The starting design is a 116-residue nanobody (VHH) directed at ketosteroid isomerase.

Target sequence: MTREEMDELFERHCAAEAANDVDAIMDTLAEDVEHDAVGDPQGTLRDPAAIAQRYRDLFDAISEDKMETVHRYYGEDFFVDESHWYGRATGTFLGIPGGNRPIDFRILHVCEIRDDKISRENVWLDTAAIMQQLTAPA

Starting design: QLQLVESGGGLVQAGGSLRLSCTASGSIWAAGWFRQGPGKEREFVAYIWWDDGITYYADSVKGRFTISRDNAKNTLYLQMNSLKSEDTAVYYCAALSENQWYDNVWGKGTRVTVSS

The predicted pose of the binder on its target:
Amino acid sequence: MTREEMDELFERHCAAEAANDVDAIMDTLAEDVEHDAVGDPQGTLRDPAAIAQRYRDLFDAISEDKMETVHRYYGEDFFVDESHWYGRATGTFLGIPGGNRPIDFRILHVCEIRDDKISRENVWLDTAAIMQQLTAPA
Amino acid sequence: QLQLVESGGGLVQAGGSLRLSCTASGSIWAAGWFRQGPGKEREFVAYIWWDDGITYYADSVKGRFTISRDNAKNTLYLQMNSLKSEDTAVYYCAALSENQWYDNVWGKGTRVTVSS
């Protein structure tokens, strides 16, 4: 994939996430994708039904206002996206009821690509920043 | 299913101390204490990540309350010192199991009453 094609793939993936469209998200993932949300107690998921449920659970917890790319780096068959996420904790997130509070945090995606789809998605959230915001007075 | 059982609540004079306990029936990823005072919403008190022991406290209890865990007993503690009347509440144990990240499992609560 070219850099432009990688950008288009990731932007389609992120647009689906912002729309809470699980089917559209899954369409950007390989059938045998490894979904690794670091810190998630379930670890790396490979079952499409489990991955879809992870996204549904996430959408029950937070609602995105925007995500802004800070930096993106490209390899031959992977990319790394550093972004800043802005939104609200509309449900319980990381064990803390969010109370519809605004939250923002840095997020890192390492995405491997095969056959024009994401074959591994590795996601890192700044959980220290999230916990600091969620445990502060409303 | 993960189950949480609190104990240690009671009546105490202002300036006194209590220790709350919460025993879990299964694996815990993180756990903590919340409280609900009369006519108030449930509020965060303290939280601990189970494997690295990193702790978080509400500003209103920082320096007075200490959260801790005993991995061998699968038990969460809250040591409450220098208690004030505004600490009067039902205290709930809450935990994230290794199978659930976005939903706490909740205990039934233990009542703490601080008399002046």

Numbering runs sequentially along each chain and follows no antibody scheme. All structures and effects on binding here are a prediction model's plausible estimates, and none has been measured.

The binder sits against a largely nonpolar target loop, F93 to P97, using its own F34, F44, Y47, L96, W101, Y102 and N104. Binder W29 and W101 meet a second target loop at P41, while binder Y102 reaches a target helix at D57, L58 and A61. Binder W49 and Y56 rest on target M131, in another helix. Each step mutates the baseline, the best design so far.

## Step 1: N104Y

Binder N104, in CDR3, lies against target G95 and hydrogen-bonds to its backbone. Were the binder to take on N104Y, the predicted result would be a large loss of binding. The mutant cannot be placed reliably on the target. A bulky ring probably cannot reproduce the small amide's close approach to the backbone.

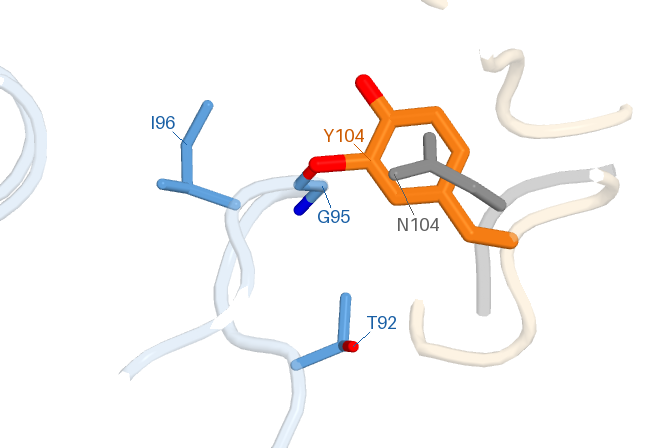
N104Y beside target T92, G95 and I96, with the old side chain gray, the new one orange and target residues blue. Here and below, any dashes link polar atoms that lie close in one sampled model; only those that persist from model to model count as bonds in the text.

## Step 2: E98G

Binder E98, also in CDR3, only grazes target P41 and Q42. With E98G, the modelled binder holds the target about as firmly. Glycine grazes the same pair, suggesting that the acidic side chain adds little here. The baseline keeps E98.

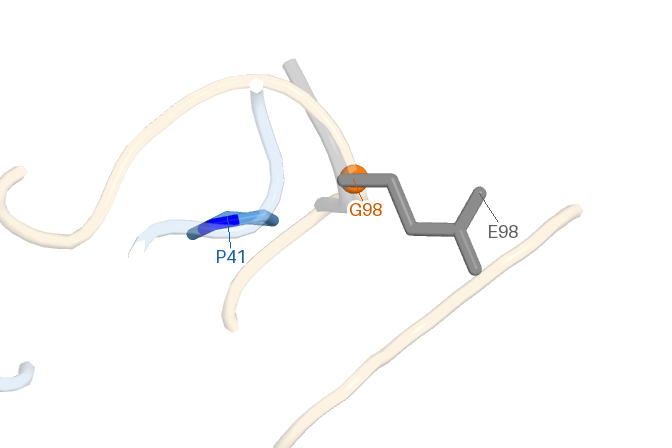
E98G beside target P41.

## Step 3: Y47Q

Binder Y47, at the edge of CDR2, rests on target G95 and I96. Y47Q may leave the binder about as potent as the baseline, according to the prediction. Glutamine trades that packing for a hydrogen bond to the backbone of target L94, and binder W49 picks up target T127. These gains plausibly offset the missing ring. The mutation is not carried forward.

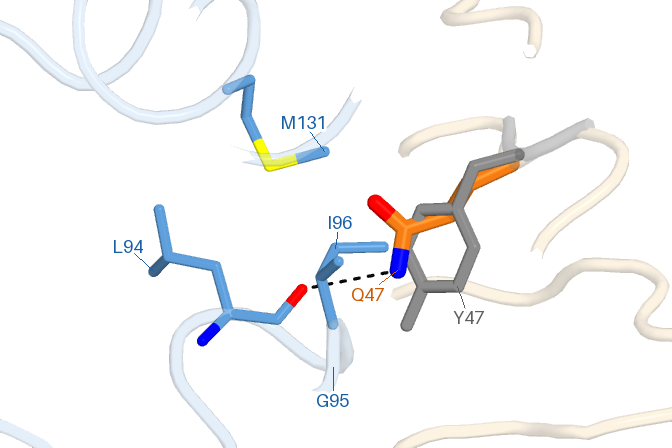
Y47Q with target L94, G95, I96 and M131.

## Step 4: Y102H

In CDR3, binder Y102 contacts target D57, L58, A61 and F93. Y102H is expected to strengthen the complex, and it joins the baseline. Histidine gives up A61, keeps the other three and forms a backbone-to-backbone hydrogen bond with target G95. Binder E98 also settles onto target P41. The smaller ring may let the CDR3 main chain draw closer to the target loop.

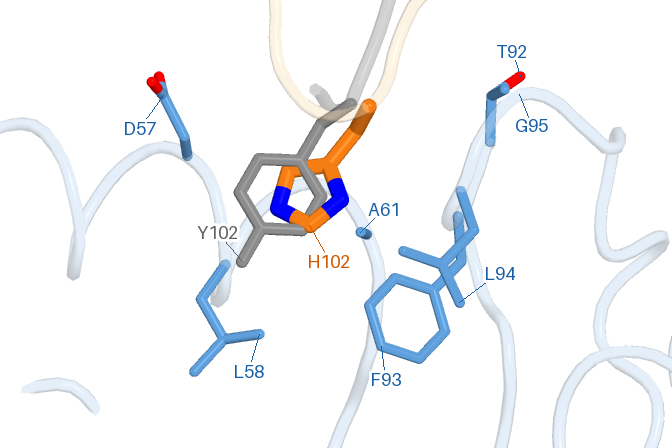
Y102H among target D57, L58, A61, F93 and G95.

## Step 5: N99D

Binder N99, in CDR3, brushes target Q42. As a result of N99D, predicted affinity is essentially neither gained nor lost. Aspartate finds no lasting partner, while binder Y47 gains target G95 and binder W101 loses target L94. Position 99 seems peripheral in this pose, and the baseline keeps asparagine.

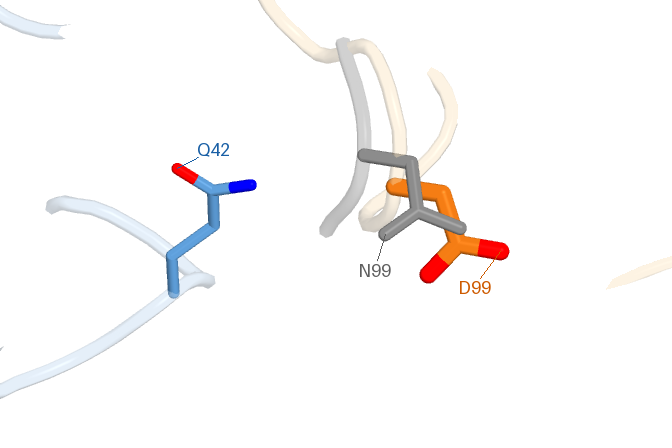
N99D next to target Q42.

## Step 6: W49V

Binder W49, in CDR2, spans target L94 and M131 in the baseline. When W49V is applied, the modelled association should weaken sharply. No dependable bound arrangement emerges. Valine is hydrophobic but probably too short to bridge two nonpolar side chains as the broad indole does.

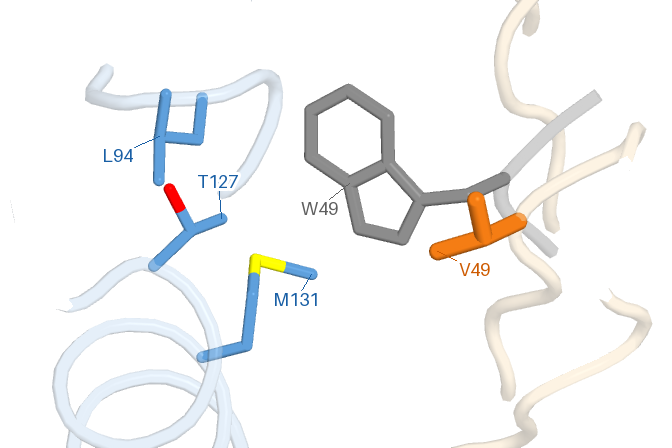
W49V with target L94, T127 and M131.

## Step 7: W49S

This mutation puts serine in place of the same indole over target L94 and M131. Were the binder to take on W49S, predicted binding would fall, though less than with valine. Serine makes no persistent contact, and binder Y56, L96 and E98 lose target T135, L94 and P41, respectively. Both replacements suggest that the bulk of tryptophan helps seat the wider interface, so W49 stays.

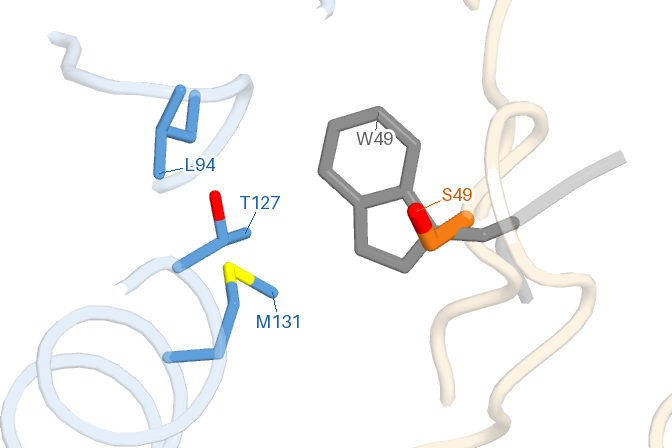
W49S with target L94, T127 and M131.

## Step 8: Y47N

In the current baseline, binder Y47 leans on target I96. With Y47N, the binder is predicted to hold the target far less firmly. Its placement becomes uncertain, leaving no contacts to interpret. Asparagine is one methylene shorter than the glutamine tolerated earlier, so it may lose the ring's packing without reaching the target backbone in return.

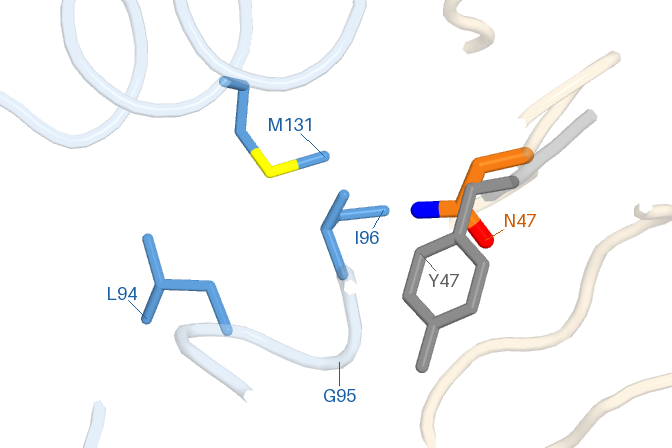
Y47N near target L94, G95, I96 and M131.

## Step 9: W29Y

Binder W29, in CDR1, lies against target P41. W29Y may render the binder about equally potent relative to the baseline, as modelled. Tyrosine keeps the proline contact, which apparently does not require an indole. The mutation is not adopted.

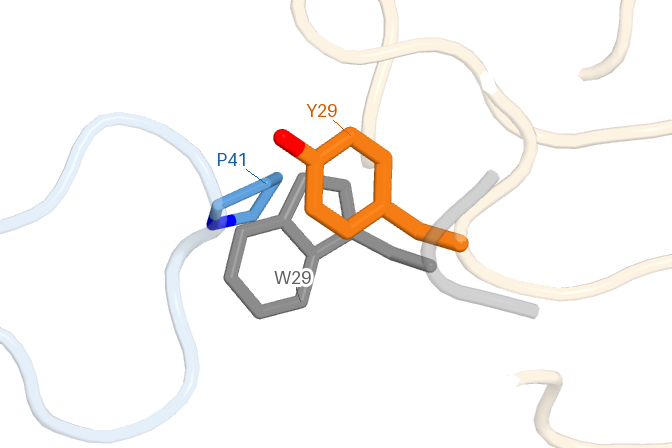
W29Y beside target P41.

## Step 10: Q100F

Binder Q100, in CDR3, has no consistent contact with the target. Q100F is expected to strengthen the complex, and the baseline becomes Q100F/Y102H.

The binder shifts its pose, and phenylalanine nestles among target V38, G39, D40, P41, L94 and L125. Its backbone hydrogen-bonds to target D40 and to the backbone of target L94. Binder N99 now touches target Q42 and hydrogen-bonds to target D57, and binder Y47 gains target G95. In exchange, binder E98 and W101 release target P41, and W101 also leaves target D40. The likely benefit is burial of a nonpolar ring between the two target loops.

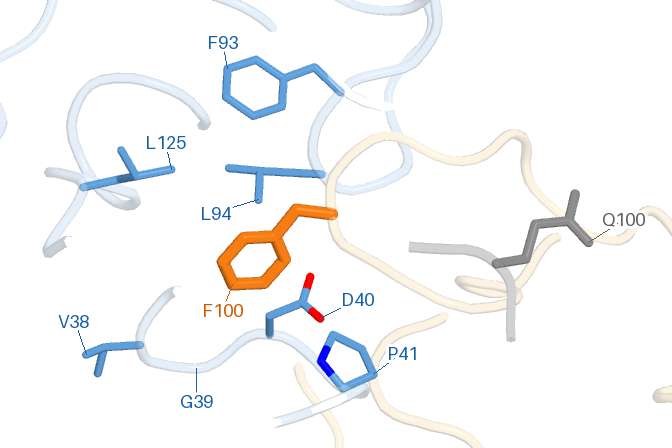
Q100F among target V38, G39, D40, P41, L94 and L125, with the old binder laid onto the new pose.

## Step 11: N104F

Binder N104 still sits on target G95 and hydrogen-bonds to its backbone. As a result of N104F, much of the computed affinity is lost. As with tyrosine, no trustworthy pose is found. Both rings remove the amide and add bulk, so either the missing bond or crowding could be responsible.

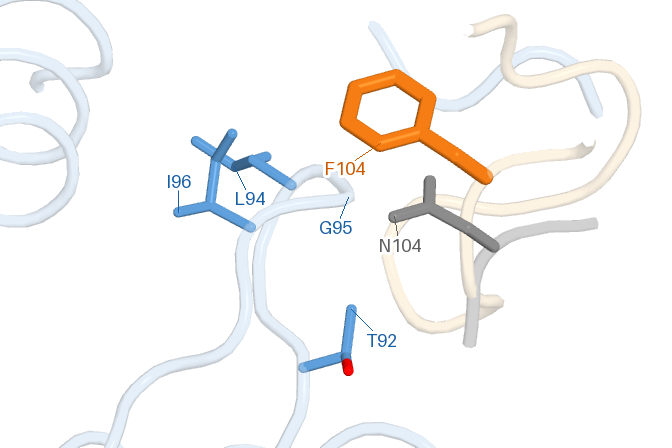
N104F near target T92, L94, G95 and I96.

## Step 12: Y47V

Binder Y47 now covers target G95, I96 and M131. When Y47V is applied, the predicted hold on the target should weaken greatly. Valine retains only I96. Binder F100 also loses target V38, and binder W101 loses target A37 and R54. Taken with glutamine and asparagine, this suggests that reach matters more than hydrophobicity alone at position 47.

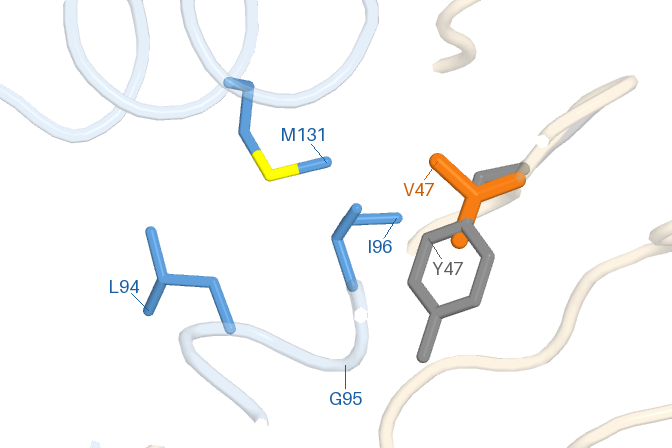
Y47V with target L94, G95, I96 and M131.

## Step 13: D103L

Binder D103, in CDR3, hydrogen-bonds to target T92. Were the binder to take on D103L, the expected result would be a steep drop in binding. Leucine touches target G95, and binder H102 gains target D57, but binder Y47, W49 and N99 lose target G95, L94 and Q42, respectively. A hydrocarbon side chain cannot replace the bond to threonine, which may keep CDR3 aligned.

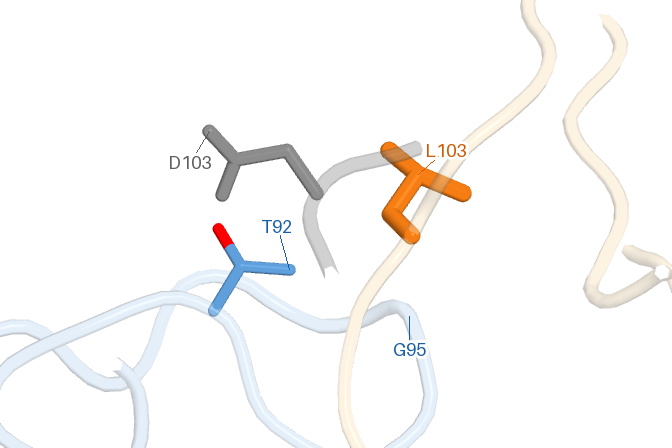
D103L beside target T92 and G95.

## Step 14: N99Y

Since the pose shifted, binder N99 contacts target Q42 and D57, with a hydrogen bond to the latter. With N99Y, the modelled binder holds the target much less firmly. Tyrosine touches both residues but lacks the bond, and binder W101 loses target A37. The short amide probably suits the carboxylate better. The earlier tolerance of aspartate belongs to a pose without this bond.

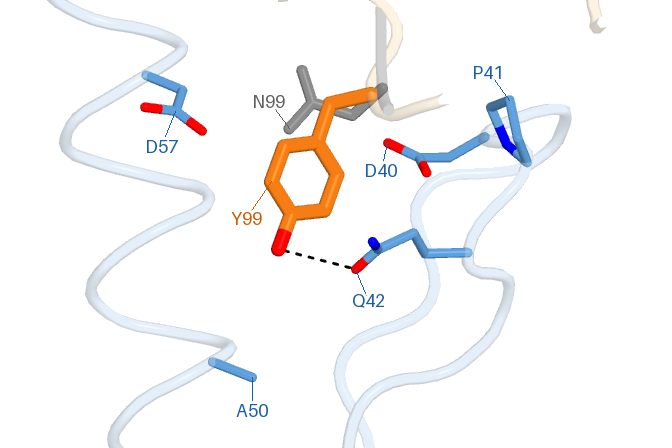
N99Y near target D40, P41, Q42 and D57.

## Step 15: H102F

Binder H102 now only skims target D57 and T92. H102F may render the binder far less potent than the baseline, the prediction indicates. Phenylalanine presses against target D57, L58, A61 and F93, as the original tyrosine does in the starting design. Its neighbours gain some contacts, but binder N99 loses its hydrogen bond to target D57 and binder F100 loses target V38. Histidine outranks both six-membered rings, perhaps because they claim the helix at the expense of the rest of CDR3.

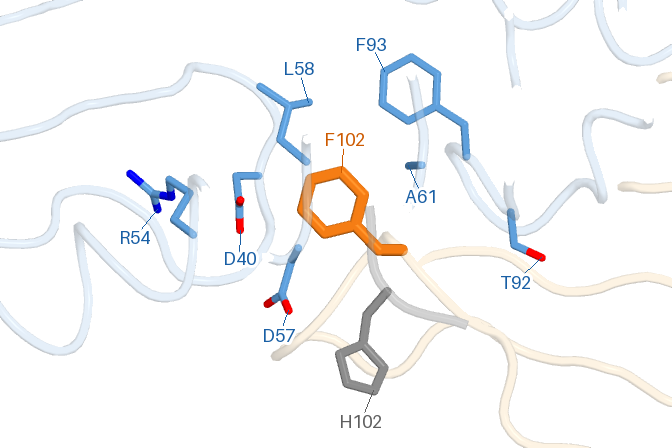
H102F among target D57, L58, A61, T92 and F93.

## Step 16: W29N

Binder W29 still rests on target P41. W29N is expected to strengthen the complex and is carried forward. Asparagine keeps the proline contact, while binder Y47 gains a hydrogen bond to the backbone of target L94 and binder W101 reaches target I62. A side chain smaller than tryptophan or tyrosine may let the binder settle better, though the local contact alone does not explain the gain.

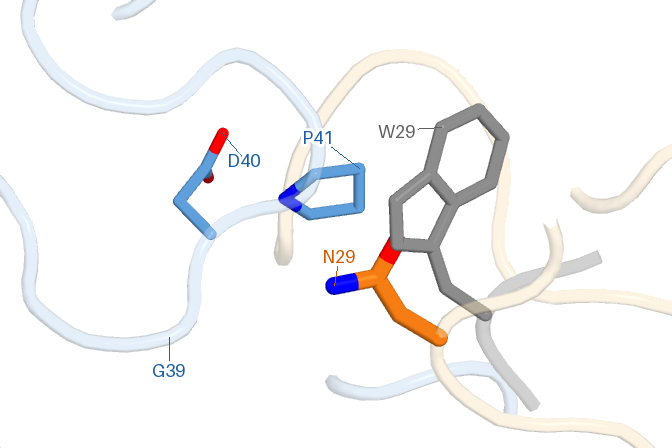
W29N beside target G39, D40 and P41.

## The resulting design

The best design in the series is W29N/Q100F/Y102H, with predicted binding far better than that of the start.

Final sequence: QLQLVESGGGLVQAGGSLRLSCTASGSINAAGWFRQGPGKEREFVAYIWWDDGITYYADSVKGRFTISRDNAKNTLYLQMNSLKSEDTAVYYCAALSENFWHDNVWGKGTRVTVSS

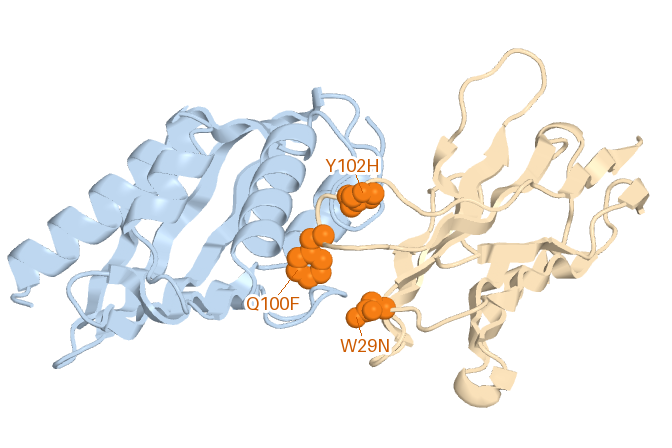
The whole final complex, with the target pale blue, the binder pale orange and the side chains that differ from the start as orange spheres.

## What this target wants

The predictions favor a CDR3 that combines buried rings with short polar side chains. Binder F100 fits between the target loops carrying P41 and L94, while binder W101 covers target F93 and the helix from R54 to I62. Around them, binder N99, D103 and N104 hydrogen-bond to target D57, T92 and the G95 backbone, respectively. Histidine is preferred at binder position 102.

Outside CDR3, they favor tryptophan at binder position 49, over target L94 and M131, and a side chain at 47 long enough to reach the target loop, such as tyrosine. At binder position 29, asparagine is enough to meet target P41.

The changes to avoid, by these predictions, are short side chains at binder positions 47 and 49, tyrosine or phenylalanine at 102, and bulky aromatic or nonpolar replacements for the hydrogen-bonding residues at 99, 103 and 104.